How does a binder grip a surface where greasy side chains lie among charged ones? On this face of hydroxymyristoyl-ACP dehydratase from Streptomyces, strands present phenylalanine, valine and isoleucine beside arginines and acids, and a polar loop borders them. Our binder is a nanobody. Every structure here is a model, and every change in binding comes from computation rather than experiment.

Target sequence: MSAASPLGATELIRSGPSGAATAFDVPDDDPSIAGHYPGFNLMPGVYLVEAVDRTVRQWAGPGNEVELAALDRCRFHSPVHPGERVFADVSVERSASGLLCSAAVVTNRGRVADIRLRYRRKESP

Starting nanobody: QVQLVESGGGLVQAGGSLRLSCAASGSTSNILITGWYRQAPGKQRELVAAIDIEGSANYADSVKGRFTLSRDNAKNTVYLQMNSLKPEDTAVYYCNVIAPPEYWGQGTQVTVSS

Residues are numbered sequentially along each chain, not by an antibody scheme. Each round makes swaps in the nanobody and compares the result with the reference, the best design so far.

Round 1. Does binding survive p.Ile33Thr/p.Ala50Asp intact?

Prediction: No, it weakens greatly. In the reference, Ile33 (CDR1) rests on target Val106, Thr107 and Asn108, and Ala50 (CDR2) on Asn108. The variant finds no reliable placement. Making these nonpolar contacts polar may be costly, but neither swap can be blamed alone.

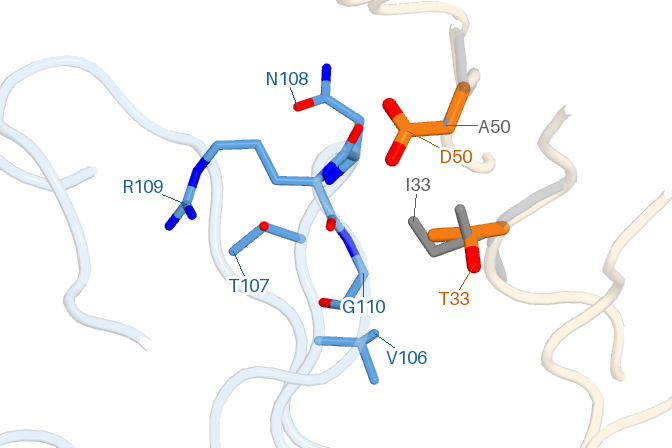
The p.Ile33Thr/p.Ala50Asp variant laid onto the reference pose near target Val106 to Gly110, with old side chains gray, new ones orange and target residues blue. The close-ups each come from a single predicted structure, whose polar contacts are dashed; the discussion ignores those that don't recur across predictions.

Round 2. Is binding increased, decreased or unchanged by p.Pro100Leu?

Prediction: Increased. In CDR3, Pro100 touches target Asp89 and Ala104, whereas leucine lies along Asp89, Val90 and Ser91, probably covering the strand better. Binder Glu102 also gains a salt bridge to target Arg111. This variant becomes the reference.

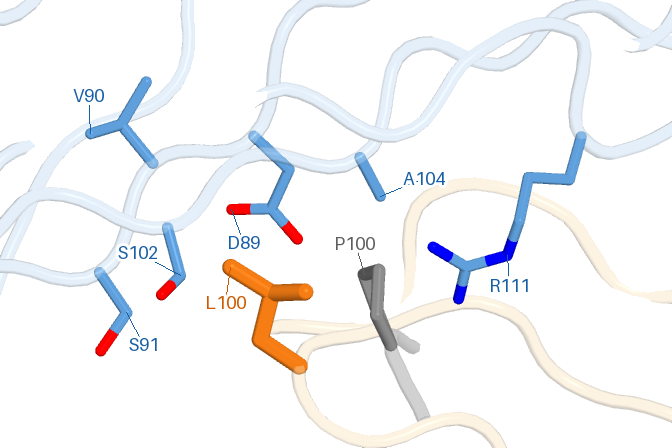
Close-up of p.Pro100Leu with target Asp89, Val90, Ser91 and Ala104.

Round 3. Does the p.Asp52Trp variant lose affinity for the target?

Prediction: Yes, a great deal. Asp52 in CDR2 sits against target Phe87. Aromatic stacking might seem attractive, but with tryptophan the model settles on no dependable complex, perhaps for lack of room.

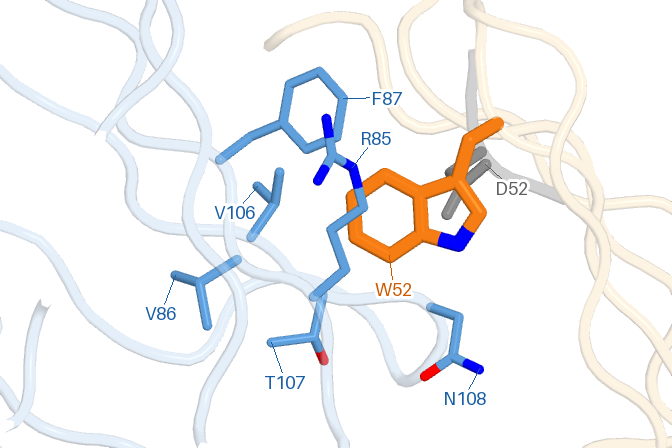
Close-up of p.Asp52Trp with target Arg85, Phe87 and Asn108.

Round 4. Does p.Ile98Gln leave binding intact?

Prediction: Yes, and it improves it. Ile98 in CDR3 contacts target Val106 and Gly110. Glutamine keeps Val106 and hydrogen-bonds to target Arg111, although binder Glu102 loses its salt bridge there. A carbon stem with a polar tip seems to suit this mixed patch, and Gln98 joins the reference.

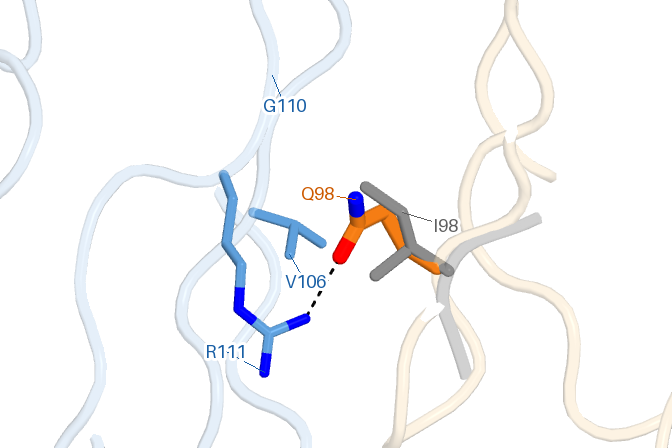
Close-up of p.Ile98Gln with target Val106, Gly110 and Arg111.

Round 5. What happens to binding in the p.Ala99Gly variant?

Prediction: It likely stays put. Ala99 in CDR3 only grazes target Asp89. Glycine makes a backbone hydrogen bond to target Arg111, and binder Leu100 gains one to Asp89. These additions bring no clear benefit, so the reference stands.

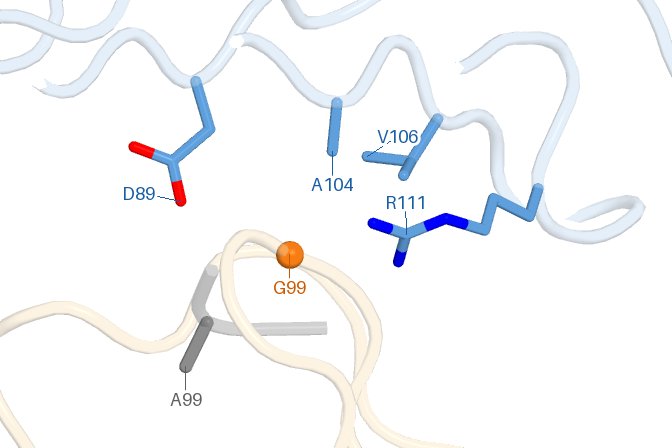
Close-up of p.Ala99Gly with target Asp89 and Arg111.

Round 6. Tighter or looser binding after p.Asn30Ser?

Prediction: Neither, really. Asn30 in CDR1 leans on target Arg14 and hydrogen-bonds to it. Serine retains only a backbone hydrogen bond, which suggests the asparagine side chain contributes little.

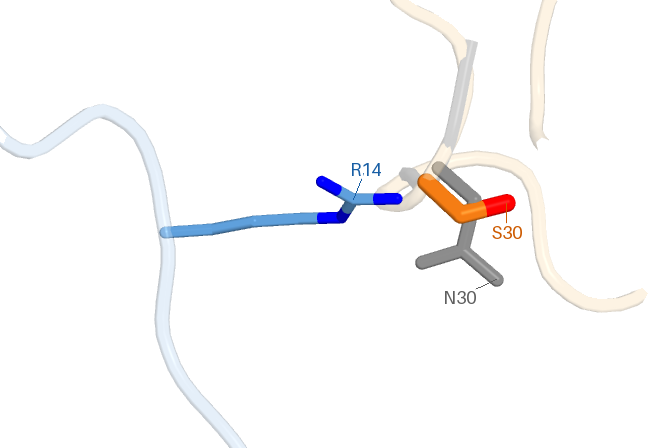
Close-up of p.Asn30Ser with target Arg14.

Round 7. Does binding survive p.Leu100Ile intact?

Prediction: Yes, about as it was. Contact moves from target Asp89, Val90 and Ser91 to Ser102, Ala103 and Ala104. Either aliphatic side chain apparently finds a strand to rest on, and Leu100 stays.

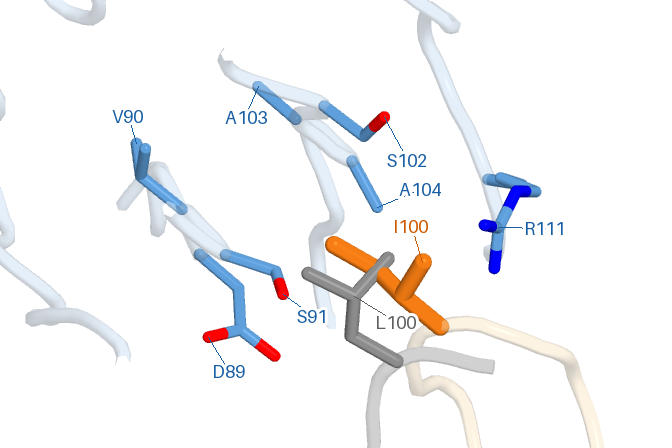
Close-up of p.Leu100Ile with target Asp89 to Ser91 and Ser102 to Ala104.

Round 8. Is binding increased, decreased or unchanged by p.Ala50Ser?

Prediction: Decreased. Serine trades alanine's packing on target Asn108 for a hydrogen bond to that residue's backbone. Meanwhile binder Ser56 loses a hydrogen bond to Asn108, and binder Leu32 and Ile33 leave target Phe87. The hydroxyl may disturb more than it adds.

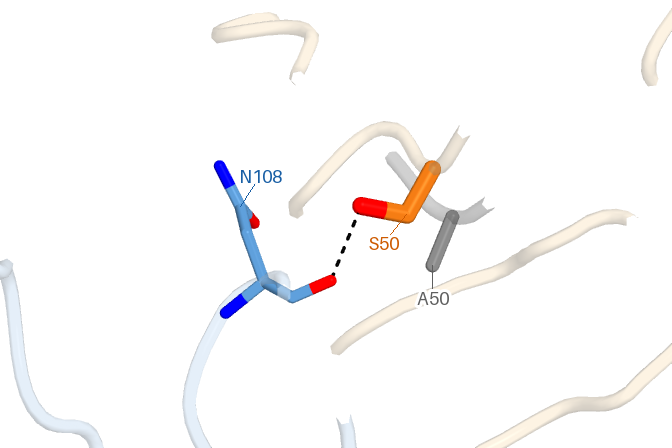
Close-up of p.Ala50Ser with target Asn108.

Round 9. Does the p.Ser56Thr variant lose affinity for the target?

Prediction: No, affinity is preserved. Ser56 in CDR2 makes two hydrogen bonds to target Asn108. Threonine keeps the backbone one, which appears sufficient here, but offers no advantage.

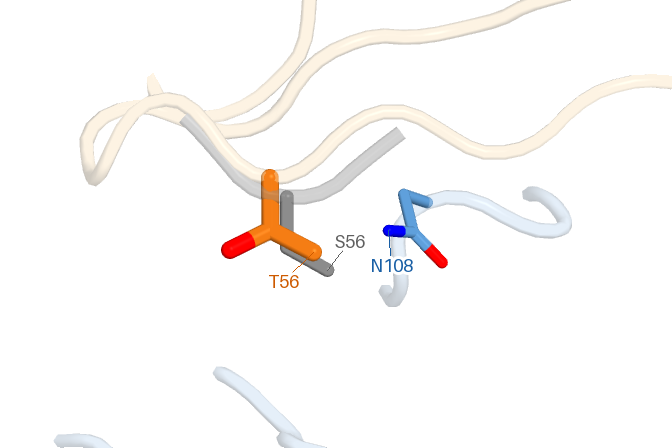
Close-up of p.Ser56Thr with target Asn108.

Round 10. Does p.Leu32Tyr leave binding intact?

Prediction: No, it impairs binding severely. Leu32 in CDR1 nestles against target Phe87, Asp89 and Val106. Tyrosine gives up Val106, reaches Ile13 and Arg14, and hydrogen-bonds to Asp89. Binder Ile53 and Glu54 lose Phe87, so the bulky ring may be prying its neighbors away.

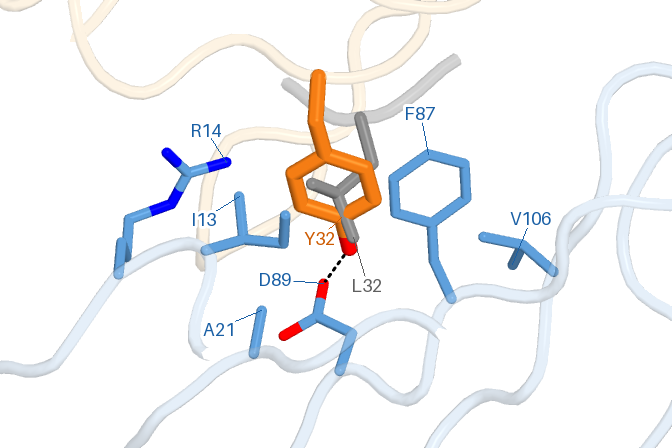
Close-up of p.Leu32Tyr with target Ile13, Arg14, Phe87, Asp89 and Val106.

Round 11. What happens to binding in the p.Ala57Thr/p.Pro101Asn variant?

Prediction: It likely holds steady. Position 57 in CDR2 skims target Asn108 either way, and Asn101 in CDR3 brushes target Arg111 where proline had no lasting contact. Binder Ala99 and Leu100 gain backbone hydrogen bonds while Ser56 loses both of its bonds, possibly an even trade. Neither swap is kept.

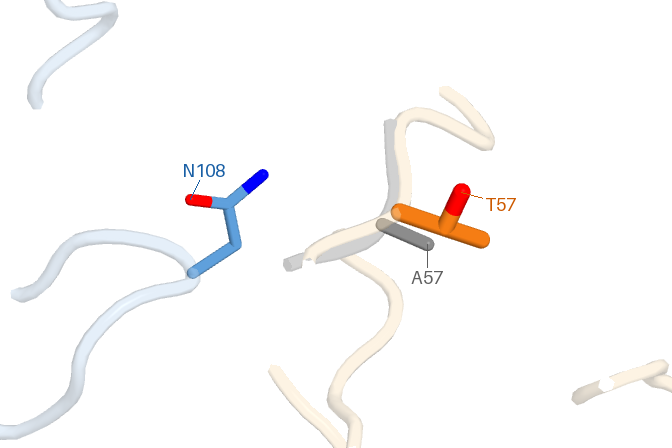
Close-up of p.Ala57Thr with target Asn108.

Round 12. Tighter or looser binding after p.Asn58Gln?

Prediction: Looser. Asn58 in CDR2 hydrogen-bonds to the backbone of target Asn108. Glutamine still touches that residue but loses the bond, and binder Ser56 loses one too. The extra methylene probably puts the amide out of position.

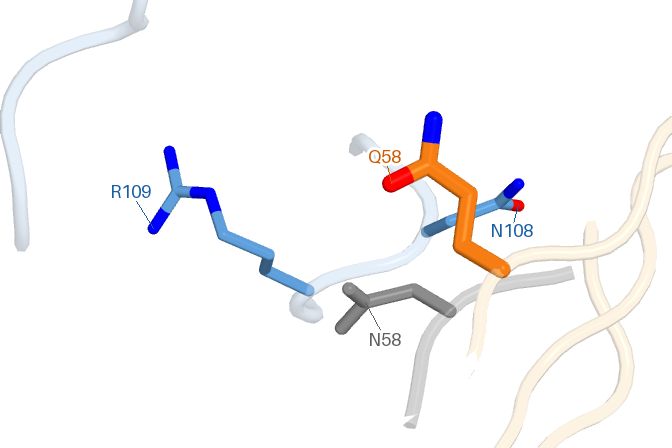
Close-up of p.Asn58Gln with target Asn108 and Arg109.

Round 13. Does binding survive p.Ile33Gln intact?

Prediction: No, it weakens sharply. In the reference, Ile33 spans target Phe87, Val106, Thr107 and Asn108. With glutamine, no credible arrangement emerges. Together with round 1, this suggests the position needs a hydrophobic side chain.

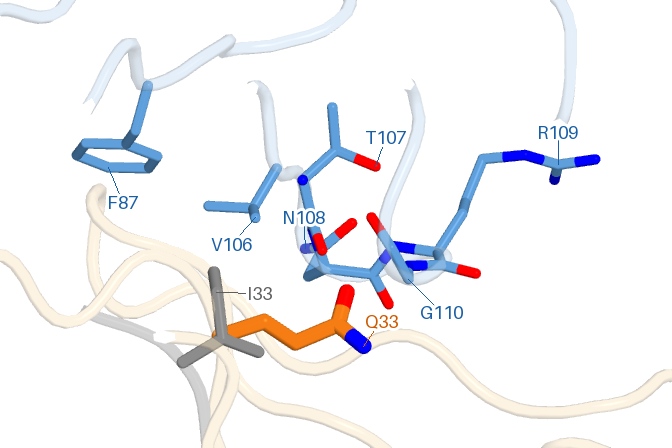
The p.Ile33Gln variant laid onto the reference pose beside target Phe87 and Val106 to Gly110.

Round 14. Is binding increased, decreased or unchanged by p.Leu32Ile/p.Ala50Leu?

Prediction: Essentially unchanged. Ile32 keeps leucine's contacts with target Phe87, Asp89 and Val106, while Leu50 retains target Asn108 and adds Arg109. Position 50 evidently has room for a larger nonpolar group, at least in this pairing. The reference remains.

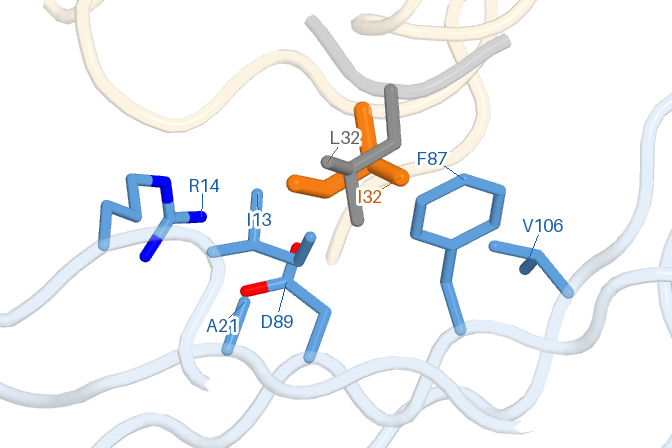
Close-up of p.Leu32Ile with target Phe87, Asp89 and Val106.

Round 15. Does the p.Ser29Trp/p.Ala50Asn variant lose affinity for the target?

Prediction: Yes, much is lost. Ser29 in CDR1 hardly meets target Arg14, whereas Trp29 forms a backbone hydrogen bond with it. Asn50 adds a bond to the backbone of target Asn108. However, binder Ile33 loses target Phe87 and Asn108, and framework Leu47 loses target Arg109. The pattern recalls Ser50, though tryptophan could also be responsible.

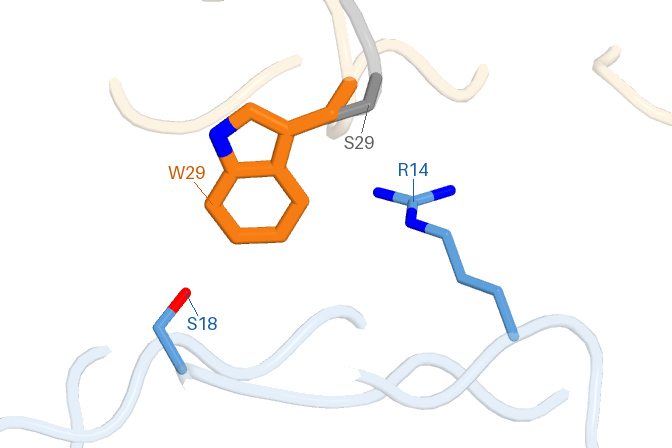
Close-up of p.Ser29Trp with target Arg14 and Ser18, the old binder laid onto the new pose.

Round 16. Does p.Glu54Phe/p.Gln98Glu leave binding intact?

Prediction: No, it impairs binding heavily. Glu54 in CDR2, despite lying near target Glu11, forms a salt bridge with target Arg85 and touches Phe87. Gln98 engages target Val106 and Arg111. Neither replacement holds a stable contact, and the nanobody shifts position. The two effects cannot be separated.

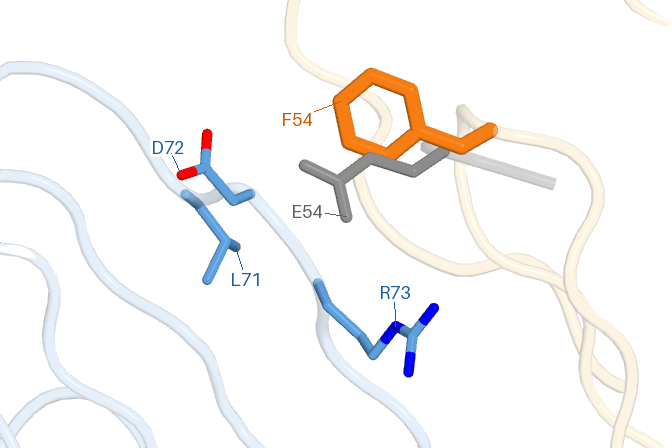
Close-up of p.Glu54Phe with target Leu71, Asp72 and Arg73, the old binder laid onto the new pose.

Round 17. What happens to binding in the p.Asp52Gly variant?

Prediction: It likely goes far down. Glycine gives up aspartate's contact with target Phe87 and merely grazes Asn108. Since tryptophan also fares poorly, aspartate may supply a particular fit or help shape CDR2.

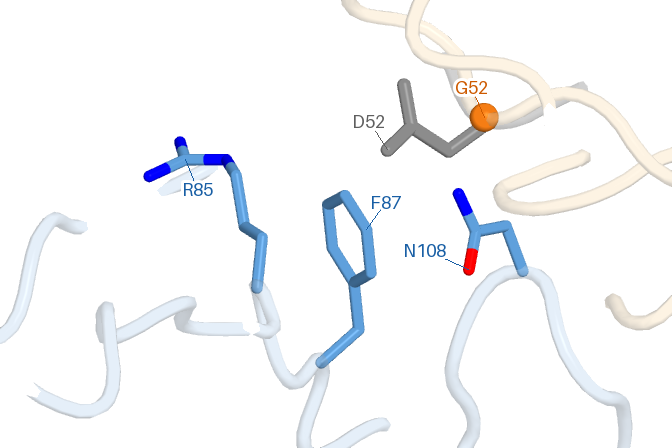
Close-up of p.Asp52Gly with target Arg85, Phe87 and Asn108.

Round 18. Tighter or looser binding after p.Ala99Gly/p.Pro101Asn?

Prediction: Tighter. Where Ala99 skimmed target Asp89, Gly99 makes a backbone hydrogen bond to target Arg111, and Asn101, unlike proline, lightly touches that arginine. Binder Leu100 gains backbone bonds to both Asp89 and Arg111, and contact with target Ser102. Neither swap brought a gain in rounds 5 or 11, so together they may free the loop to settle closer. Both enter the reference.

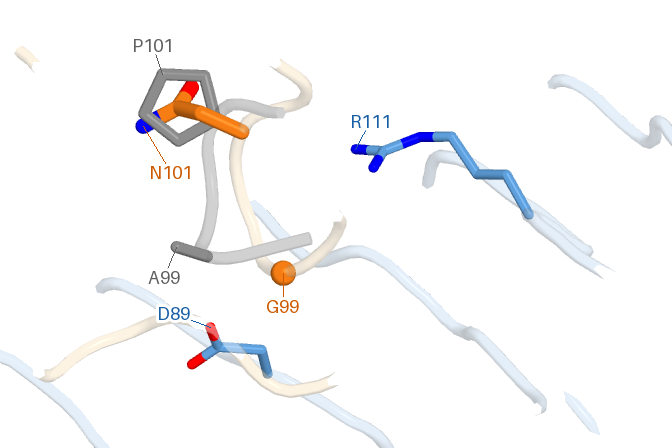
Close-up of p.Ala99Gly/p.Pro101Asn with target Asp89 and Arg111.

The best design overall is p.Ile98Gln/p.Ala99Gly/p.Pro100Leu/p.Pro101Asn, with every swap in CDR3. It has a confidently modelled interface and is predicted to bind far better than the starting nanobody.

Final nanobody: QVQLVESGGGLVQAGGSLRLSCAASGSTSNILITGWYRQAPGKQRELVAAIDIEGSANYADSVKGRFTLSRDNAKNTVYLQMNSLKPEDTAVYYCNVQGLNEYWGQGTQVTVSS

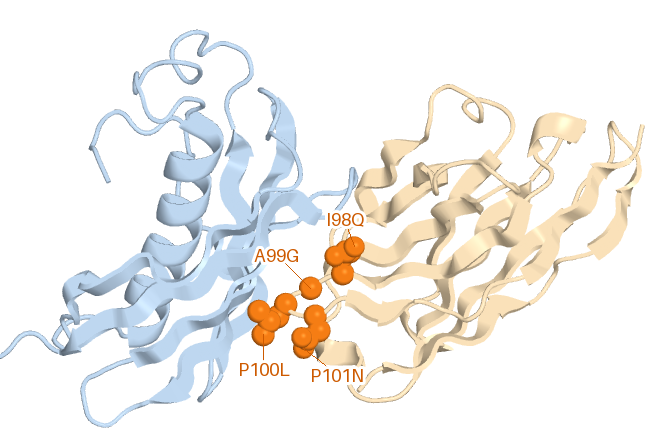
The whole final complex, with the target pale blue, the binder pale orange and side chains that differ from the start as orange spheres.

What does this target want from a binder? The predictions favor aliphatic side chains at binder positions 32 and 33, covering the patch around target Phe87 and Val106. In CDR2 they favor a nonpolar residue at 50, aspartate at 52 against Phe87, and asparagine at 58 to reach the backbone of target Asn108. Glu54 is worth keeping for its modelled salt bridge to target Arg85, though it is never swapped alone. In CDR3 they favor glutamine at 98 for target Val106 and Arg111, and leucine or isoleucine at 100, flanked by Gly99 and Asn101 in a loop whose backbone bonds to target Asp89 and Arg111. Binder positions 30 and 56 tolerate modest changes.

The predictions argue against tyrosine at 32, polar side chains at 33 or 50, tryptophan or glycine at 52, and a longer amide at 58. They also discourage adding a hydrogen bond at the expense of the packing around Phe87.